The target is RNA polymerase II subunit A C-terminal domain phosphatase SSU72 like protein 3, from Bos.

Target sequence: IPRLERLQECRDHFEVIFTCVESVYDRVVEELWVREQETFQPVHVINVDMADNAEDATLGSLIICELCERLQQAGNLEDSLVQVLLAAERKTGKSFLHTVCFY

Starting minibinder sequence: NKKEEIKELLVRAIEKIEEDDDPDAAITFAINLIIAKIILGLDDDDDEDEEEIKELLEELKSRIEAFLSKGDVEVEFNFEGNGLIIFFRRR

Structure prediction before any mutation:
């Protein structure tokens, strides 16, 4: 099973990590869990599932782009993220996975 | 076939980003993420067509990251672990 080299090398504290396959979501969450935490800064891991077809991958990609735009416009990410995800779930009918992890 | 369709989409996406002239860049970005997802599903052959697709994907990834990073955000794409991972933070 391939390792997540970029995540393991990451010294930058990203605020959100998006995944597109649930198995990758699980591995990212596990990697952050076993990592020695230094700052306890939160990171939000969000899965927007993309099936292996062009139509569903297009939809998932557009959802992620809209989420990024909404989060860019948010004043406080922690206050806004849940509402942004709920609105996107209602609009698209997709269920997202979301876990808060820490650096 | 599927690989030729993917190459055409990647080339169009790169051309669209180079034009850099309107909000449709988000749609071009979405199409290219679809392409990335499909390519990761093809990854068991070491033929020259797959290597060319991987090179185009790395070029496209770099251009999208530079385009999106012009604003108040940083975005990084990673195509490892049998999937796409997108790292996001605000500046």
């Amino acid at each position: 099973i391939p390792r997540l080299e970029r995540l393991q090398e990451c010294r930058d504290h990203f605020e959100v990590i998006f995944t597109c396959v649930e198995s990758v979501y699980d591995r990212v969450v596990e990697e952050l869990w076993v990592r020695e935490q230094e700052t306890f800064q939160p990171v939000h891991v969000i899965n927007v599932d993309m099936a292996d077809n062009a139509e569903d991958a297009t939809l998932g990609s557009l959802i992620i782009c809209e989420l990024c735009e909404r989060l860019q416009q948010a004043g406080n990410l922690e206050d806004s993220l849940v509402q942004v995800l709920l609105a996107a779930e209602r609009k698209t009918g997709k269920s997202f996975l979301h876990t808060v992890c820490f650096y | 076939n599927k690989k030729e369709e993917i190459k055409e989409l990647l080339v169009r996406a790169i051309e669209k980003i180079e034009e850099d002239d309107d909000p449709d860049a988000a749609i071009t970005f979405a199409i290219n993420l679809i392409i990335a997802k499909i390519i990761l599903g093809l990854d068991d052959d070491d033929d020259e067509d797959e290597e060319e697709i991987k090179e185009l994907l790395e070029e496209l990834k770099s251009r999208i990251e530079a385009f999106l990073s012009k604003g108040d955000v940083e975005v990084e794409f990673n195509f490892e672990g049998n999937g796409l991972i997108i790292f996001f933070r605000r500046r």

All structures and outcomes here are computed rather than measured, with each effect inferred by comparing predicted interfaces.

## Step 1: G83W, F88N

The G83W/F88N variant shows sharply reduced predicted binding against the starting design, which remains the reference, our best so far. Binder G83 only grazes target V24, whereas F88 pairs its backbone with target E15 and V16 and rests against V16, C68 and L71. The variant has no reliable pose. Polar asparagine probably suits that hydrophobic patch poorly, though the bulky tryptophan may also contribute.

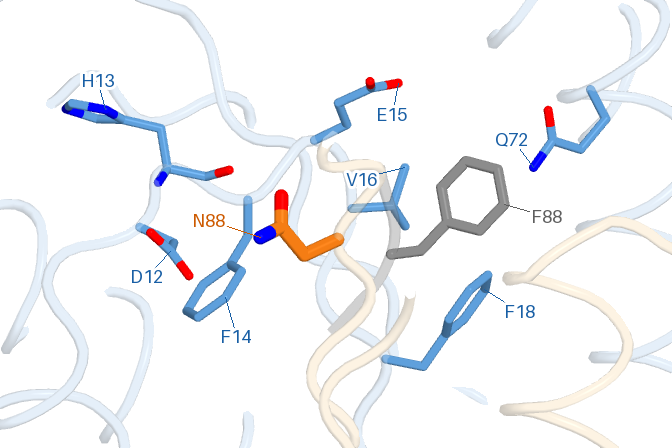
F88N near target E15, V16 and Q72, with the old side chain gray, the new one orange and target residues blue. Only one of the repeated predictions is pictured each time, with dashes for its possible hydrogen bonds; the text counts only contacts that most of the models share.

## Step 2: L40R, D72G, V73L, G83E

Following L40R, D72G, V73L and G83E, the binder is predicted to bind more strongly, and becomes the reference. Where binder V73 meets only target Q72, the longer leucine also reaches C68 and E69. Binder G72 makes a backbone hydrogen bond to target Q72, and E83 settles against target V24, while R40 makes no lasting contact. Fuller packing is a plausible cause, but no substitution is tested alone.

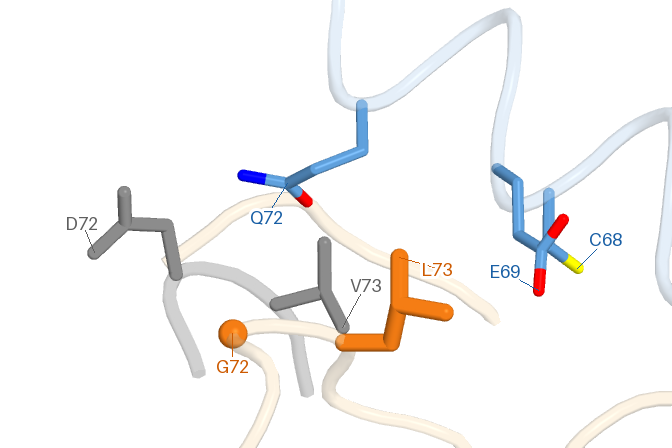
V73L and D72G beside target C68, E69 and Q72.

## Step 3: E76P, E83D

Set against the reference, E76P with E83D is judged worse in predicted binding and is dropped. Proline at binder position 76 touches target F14 but gives up glutamate's salt bridge to target R6, and may disturb its own strand. Binder D83 still meets target V24. Farther away, binder F29 loses target I64 and C65.

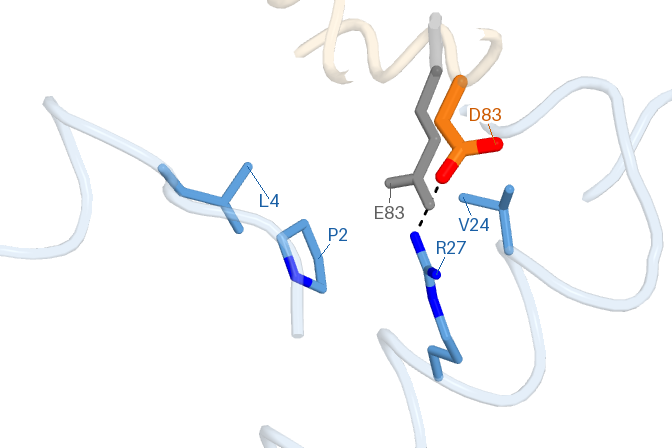
E83D with target P2, L4, V24 and R27.

## Step 4: A30L, R90S

The predicted effect of A30L and R90S leaves binding comparable to the reference, which stays. Binder position 30 trades a backbone hydrogen bond to target S61 for packing against T58. Binder S90 loses arginine's salt bridge to target E15 and its contacts with Q72 and A74, but still hydrogen-bonds to E15. The salt bridge may be dispensable, or the leucine may compensate.

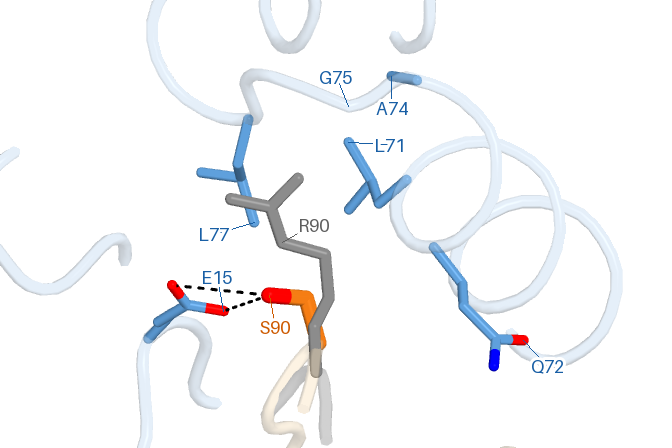
R90S near target E15, Q72 and A74.

## Step 5: A26L, I86A

Introduce A26L and I86A and predicted binding declines, so neither is kept. Binder A86 preserves backbone pairing with target F18, but its methyl group cannot fill the space isoleucine occupies against F18 and I64. Binder L26 loses alanine's slight contact with target L62 and C65. The missing hydrophobic bulk at 86 is a likely cost.

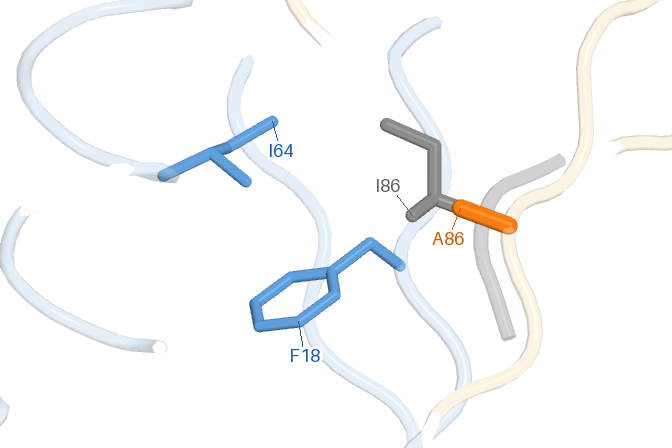
I86A beside target F18 and I64.

## Step 6: V75L, F88R

The V75L/F88R variant shows reduced predicted binding and is set aside. Binder L75 sits more firmly against target C68 than valine does. Binder R88 keeps the strand pairing and adds a salt bridge to target E15, with hydrogen bonds to Q72 and the C68 backbone. However, it loses phenylalanine's packing against C68 and L71, suggesting that polar contacts are a poor replacement here.

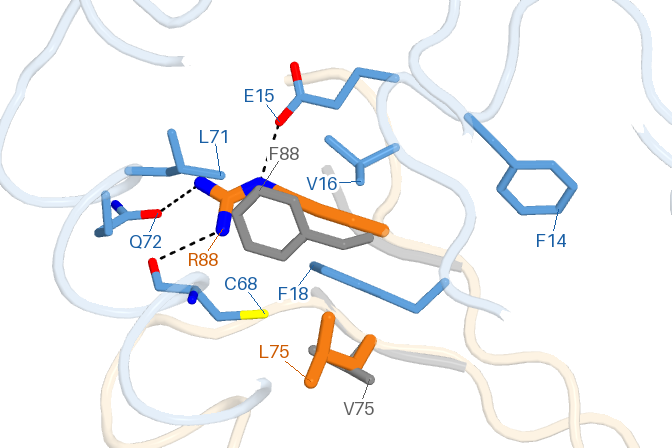
F88R and V75L among target E15, V16, C68, L71 and Q72.

## Step 7: F29G, L33Y, E80D

Following F29G, L33Y and E80D, the binder is expected to bind more weakly, and the reference stands. Glycine removes the binder ring that lies against target I64 and C65, and Y33 loses leucine's contact with target S61. Binder D80 no longer sits near the like charge of target E5. Losing F29 may loosen the whole helix from the target.

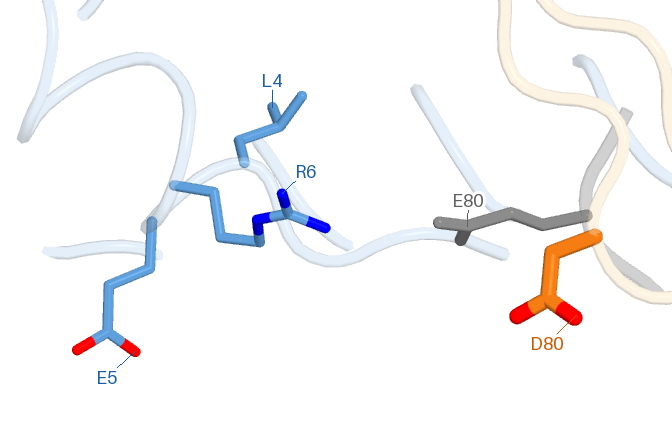
E80D near target L4, E5 and R6.

## Step 8: I34L, R91L

Compared with the reference, I34L with R91L is judged equivalent in predicted binding and is not adopted. Binder position 34 loses its packing against target A57 and T58, and position 91 its faint contact with target Q72. These contacts may matter little, or gains elsewhere, such as binder E74 meeting target F14, may offset them.

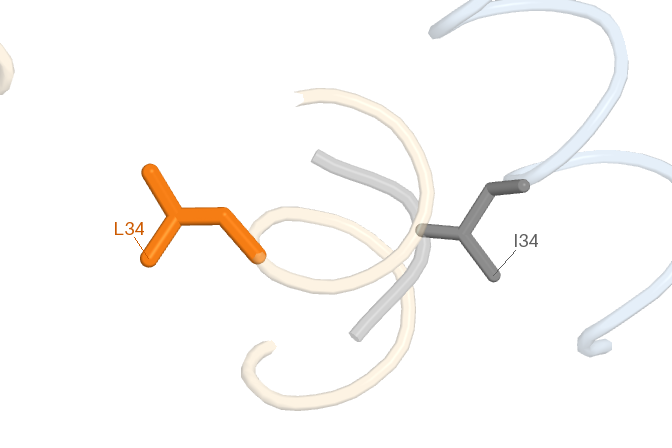
I34L, with the old binder laid onto the new pose and no target residue close enough to draw.

## Step 9: I34V, L73R, I85A, I86L

Together, I34V, L73R, I85A and I86L leave predicted binding far below the reference, and all are discarded. Each alters a hydrophobic binder contact: I34 with target A57 and T58, L73 with C68, E69 and Q72, I85 with V24, and I86 with F18 and I64. No dependable pose emerges, so the damage cannot be apportioned.

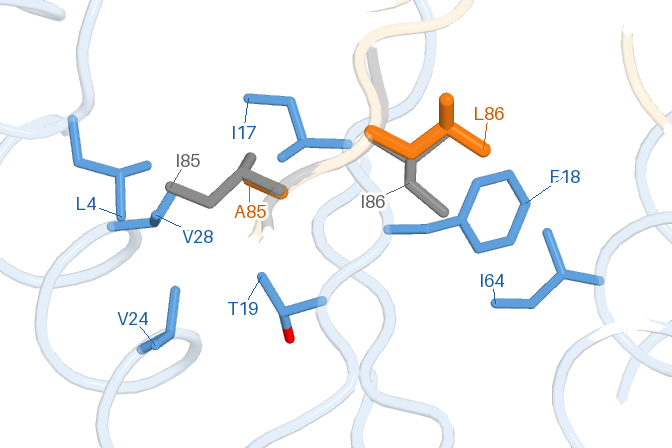
I86L and I85A near target F18, V24 and I64.

## Step 10: L33Y, A36L, E74N

Introduce L33Y, A36L and E74N and predicted binding improves, giving a new reference. Binder position 33 moves from target S61 to M50 and A57, and binder F29 gains a backbone hydrogen bond to S61. Positions 36 and 74 contact the target steadily neither before nor after. Tyrosine made no such contacts in step 7, so it may need F29 in place, although its own contribution is not isolated.

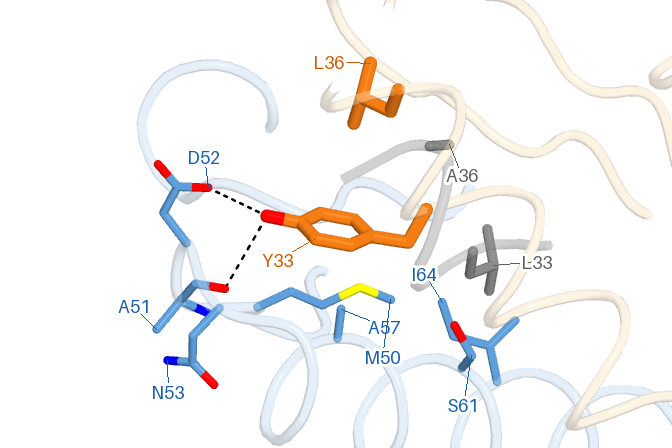
L33Y and A36L near target M50, A57 and S61.

## Step 11: A26L, L73F

The A26L/L73F variant shows greatly reduced predicted binding and is dropped. In the reference, binder A26 nestles against target L62 and C65, and L73 against C68 and E69. Both larger replacements lose contact, the pose shifts, and binder F29 leaves target S61 and I64. Crowding is a reasonable inference at either site.

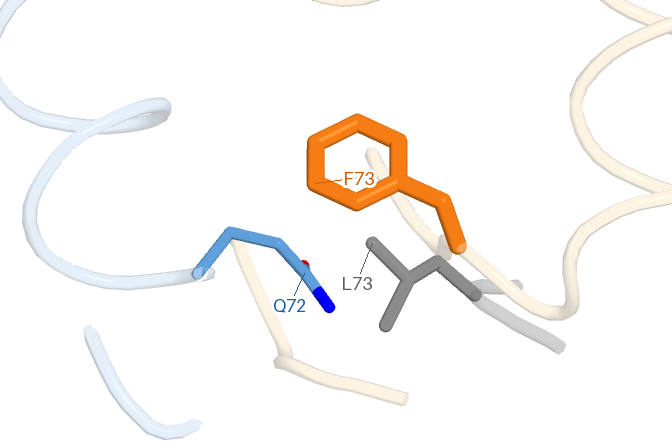
L73F near target Q72, with the old binder laid onto the new pose.

## Step 12: G72Y, I86L, R90D

Following G72Y, I86L and R90D, the binder is predicted to bind far more weakly, and the reference is retained. No trustworthy pose remains to inspect. Aspartate at binder position 90 would put a negative charge beside target E15, where arginine forms a salt bridge. Tyrosine could strain the binder loop by target Q72, and leucine could fit target F18 and I64 less well than isoleucine.

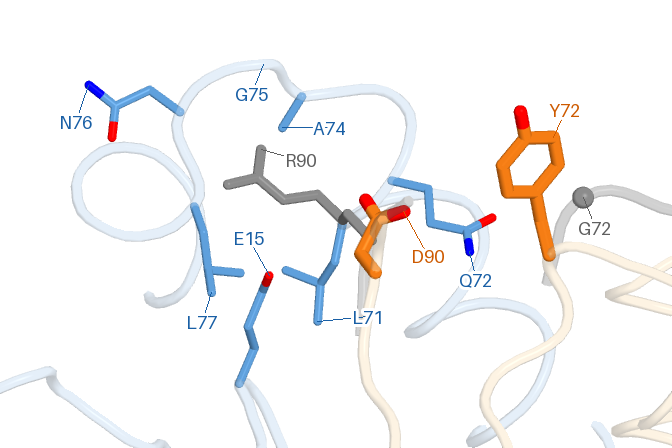
R90D and G72Y near target E15, Q72 and L77.

## Step 13: K7I, K37L

Weighed against the reference, K7I with K37L is judged equivalent in predicted binding and is not carried forward. Binder position 7 stays clear of the target. L37 exchanges lysine's salt bridge to target D52 for packing against N53 and A57. Binder R40 now pairs with D52, which may cushion the loss.

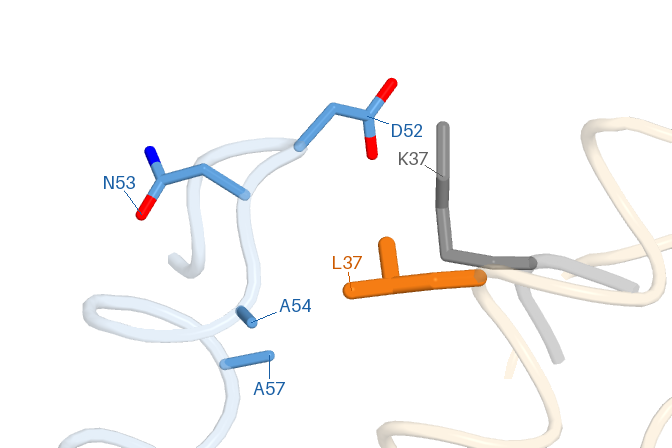
K37L beside target D52, N53 and A57.

## Step 14: E76D, I86A

The effect of E76D and I86A is lower predicted binding, so the reference holds. The shorter binder D76 keeps its contact with target F14 but loses the salt bridge to R6. Binder A86 retains target F18 but not I64. Both losses echo steps 3 and 5, and either could explain the decline.

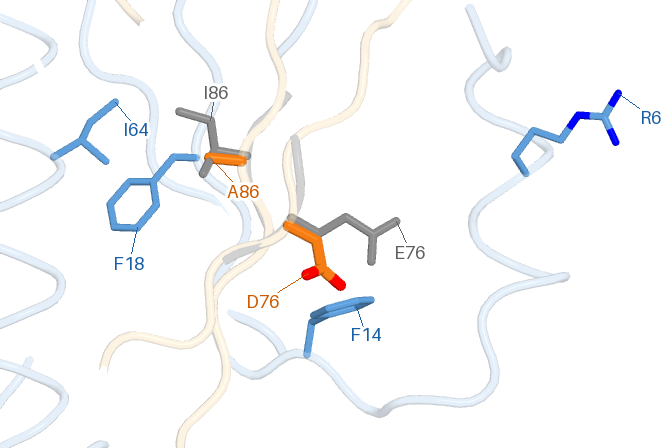
I86A and E76D with target R6, F14, F18 and I64.

## Step 15: E80D, R90K

Introduce E80D and R90K and predicted binding rises, making this the reference. Binder K90 lacks arginine's salt bridge to target E15, but forms a backbone hydrogen bond to E15 and adds one from its side chain to the Q72 backbone, while keeping A74 and L77. Binder D80, where glutamate skimmed target P2, lies near the like charge of E5. Lysine's fit is the more plausible benefit, though the pair is not separated.

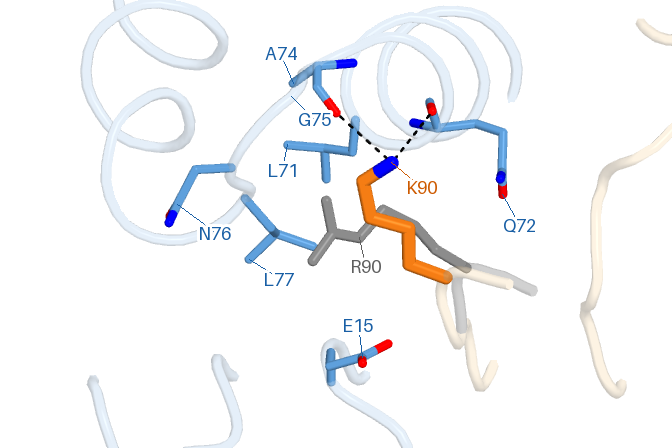
R90K among target E15, Q72, A74 and L77.

## Step 16: T28L, I31L

The T28L/I31L variant shows improved predicted binding and becomes the reference. Neither position, both in the binder's second helix, holds a contact with the target before or after, so contacts do not explain the gain. Leucine favors helices more than threonine or isoleucine does, and may steady this one.

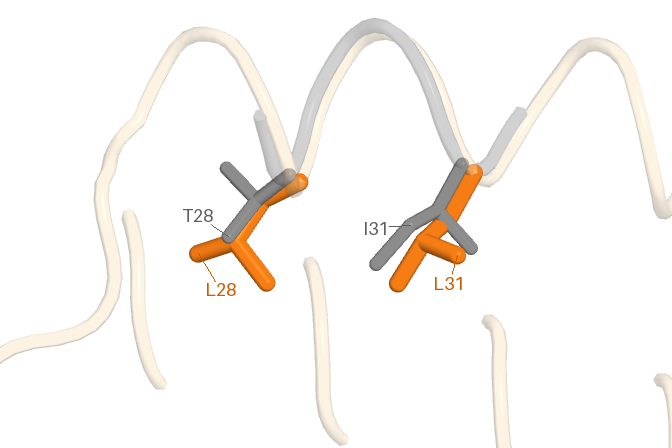
T28L and I31L, with no target residue close enough to draw.

## What the target wants

The best design overall is that of step 16, with a confidently modelled interface and far better predicted binding than the start. It carries T28L, I31L, L33Y, A36L, L40R, D72G, V73L, E74N, E80D, G83E and R90K.

Final sequence: NKKEEIKELLVRAIEKIEEDDDPDAAILFALNYIILKIIRGLDDDDDEDEEEIKELLEELKSRIEAFLSKGGLNVEFNFDGNELIIFFRKR

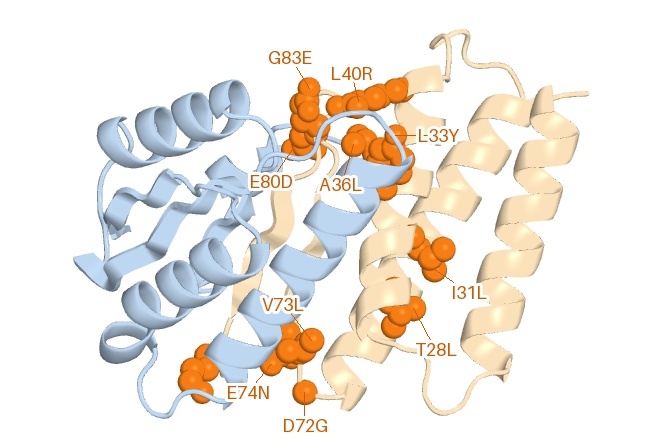
The final complex, with the target pale blue, the binder pale orange and side chains that differ from the start as orange spheres.

The predictions favor a binder strand that pairs with target E15, V16 and F18 and carries large hydrophobic side chains: I85 against target V24, I86 against F18 and I64, F87 against F14 and I17, and F88 against V16, C68 and L71. Along the target helix, they favor an aromatic ring at binder position 29, a small residue at 26 and leucine at 73, with Y33 reaching toward target A57.

At the edges, the favored binder has K37 and R40 facing target D52, and K90 hydrogen-bonding to the target backbone at Q72 and A74. Glutamate is preferred at binder position 76, although its salt bridge to target R6 is absent from the final model.

Because substitutions always came in groups, the cautions are inferences. The predictions disfavor polar residues at binder position 88, alanine or leucine at 86, glycine at 29, leucine at 26, arginine or phenylalanine at 73, and a negative charge at 90.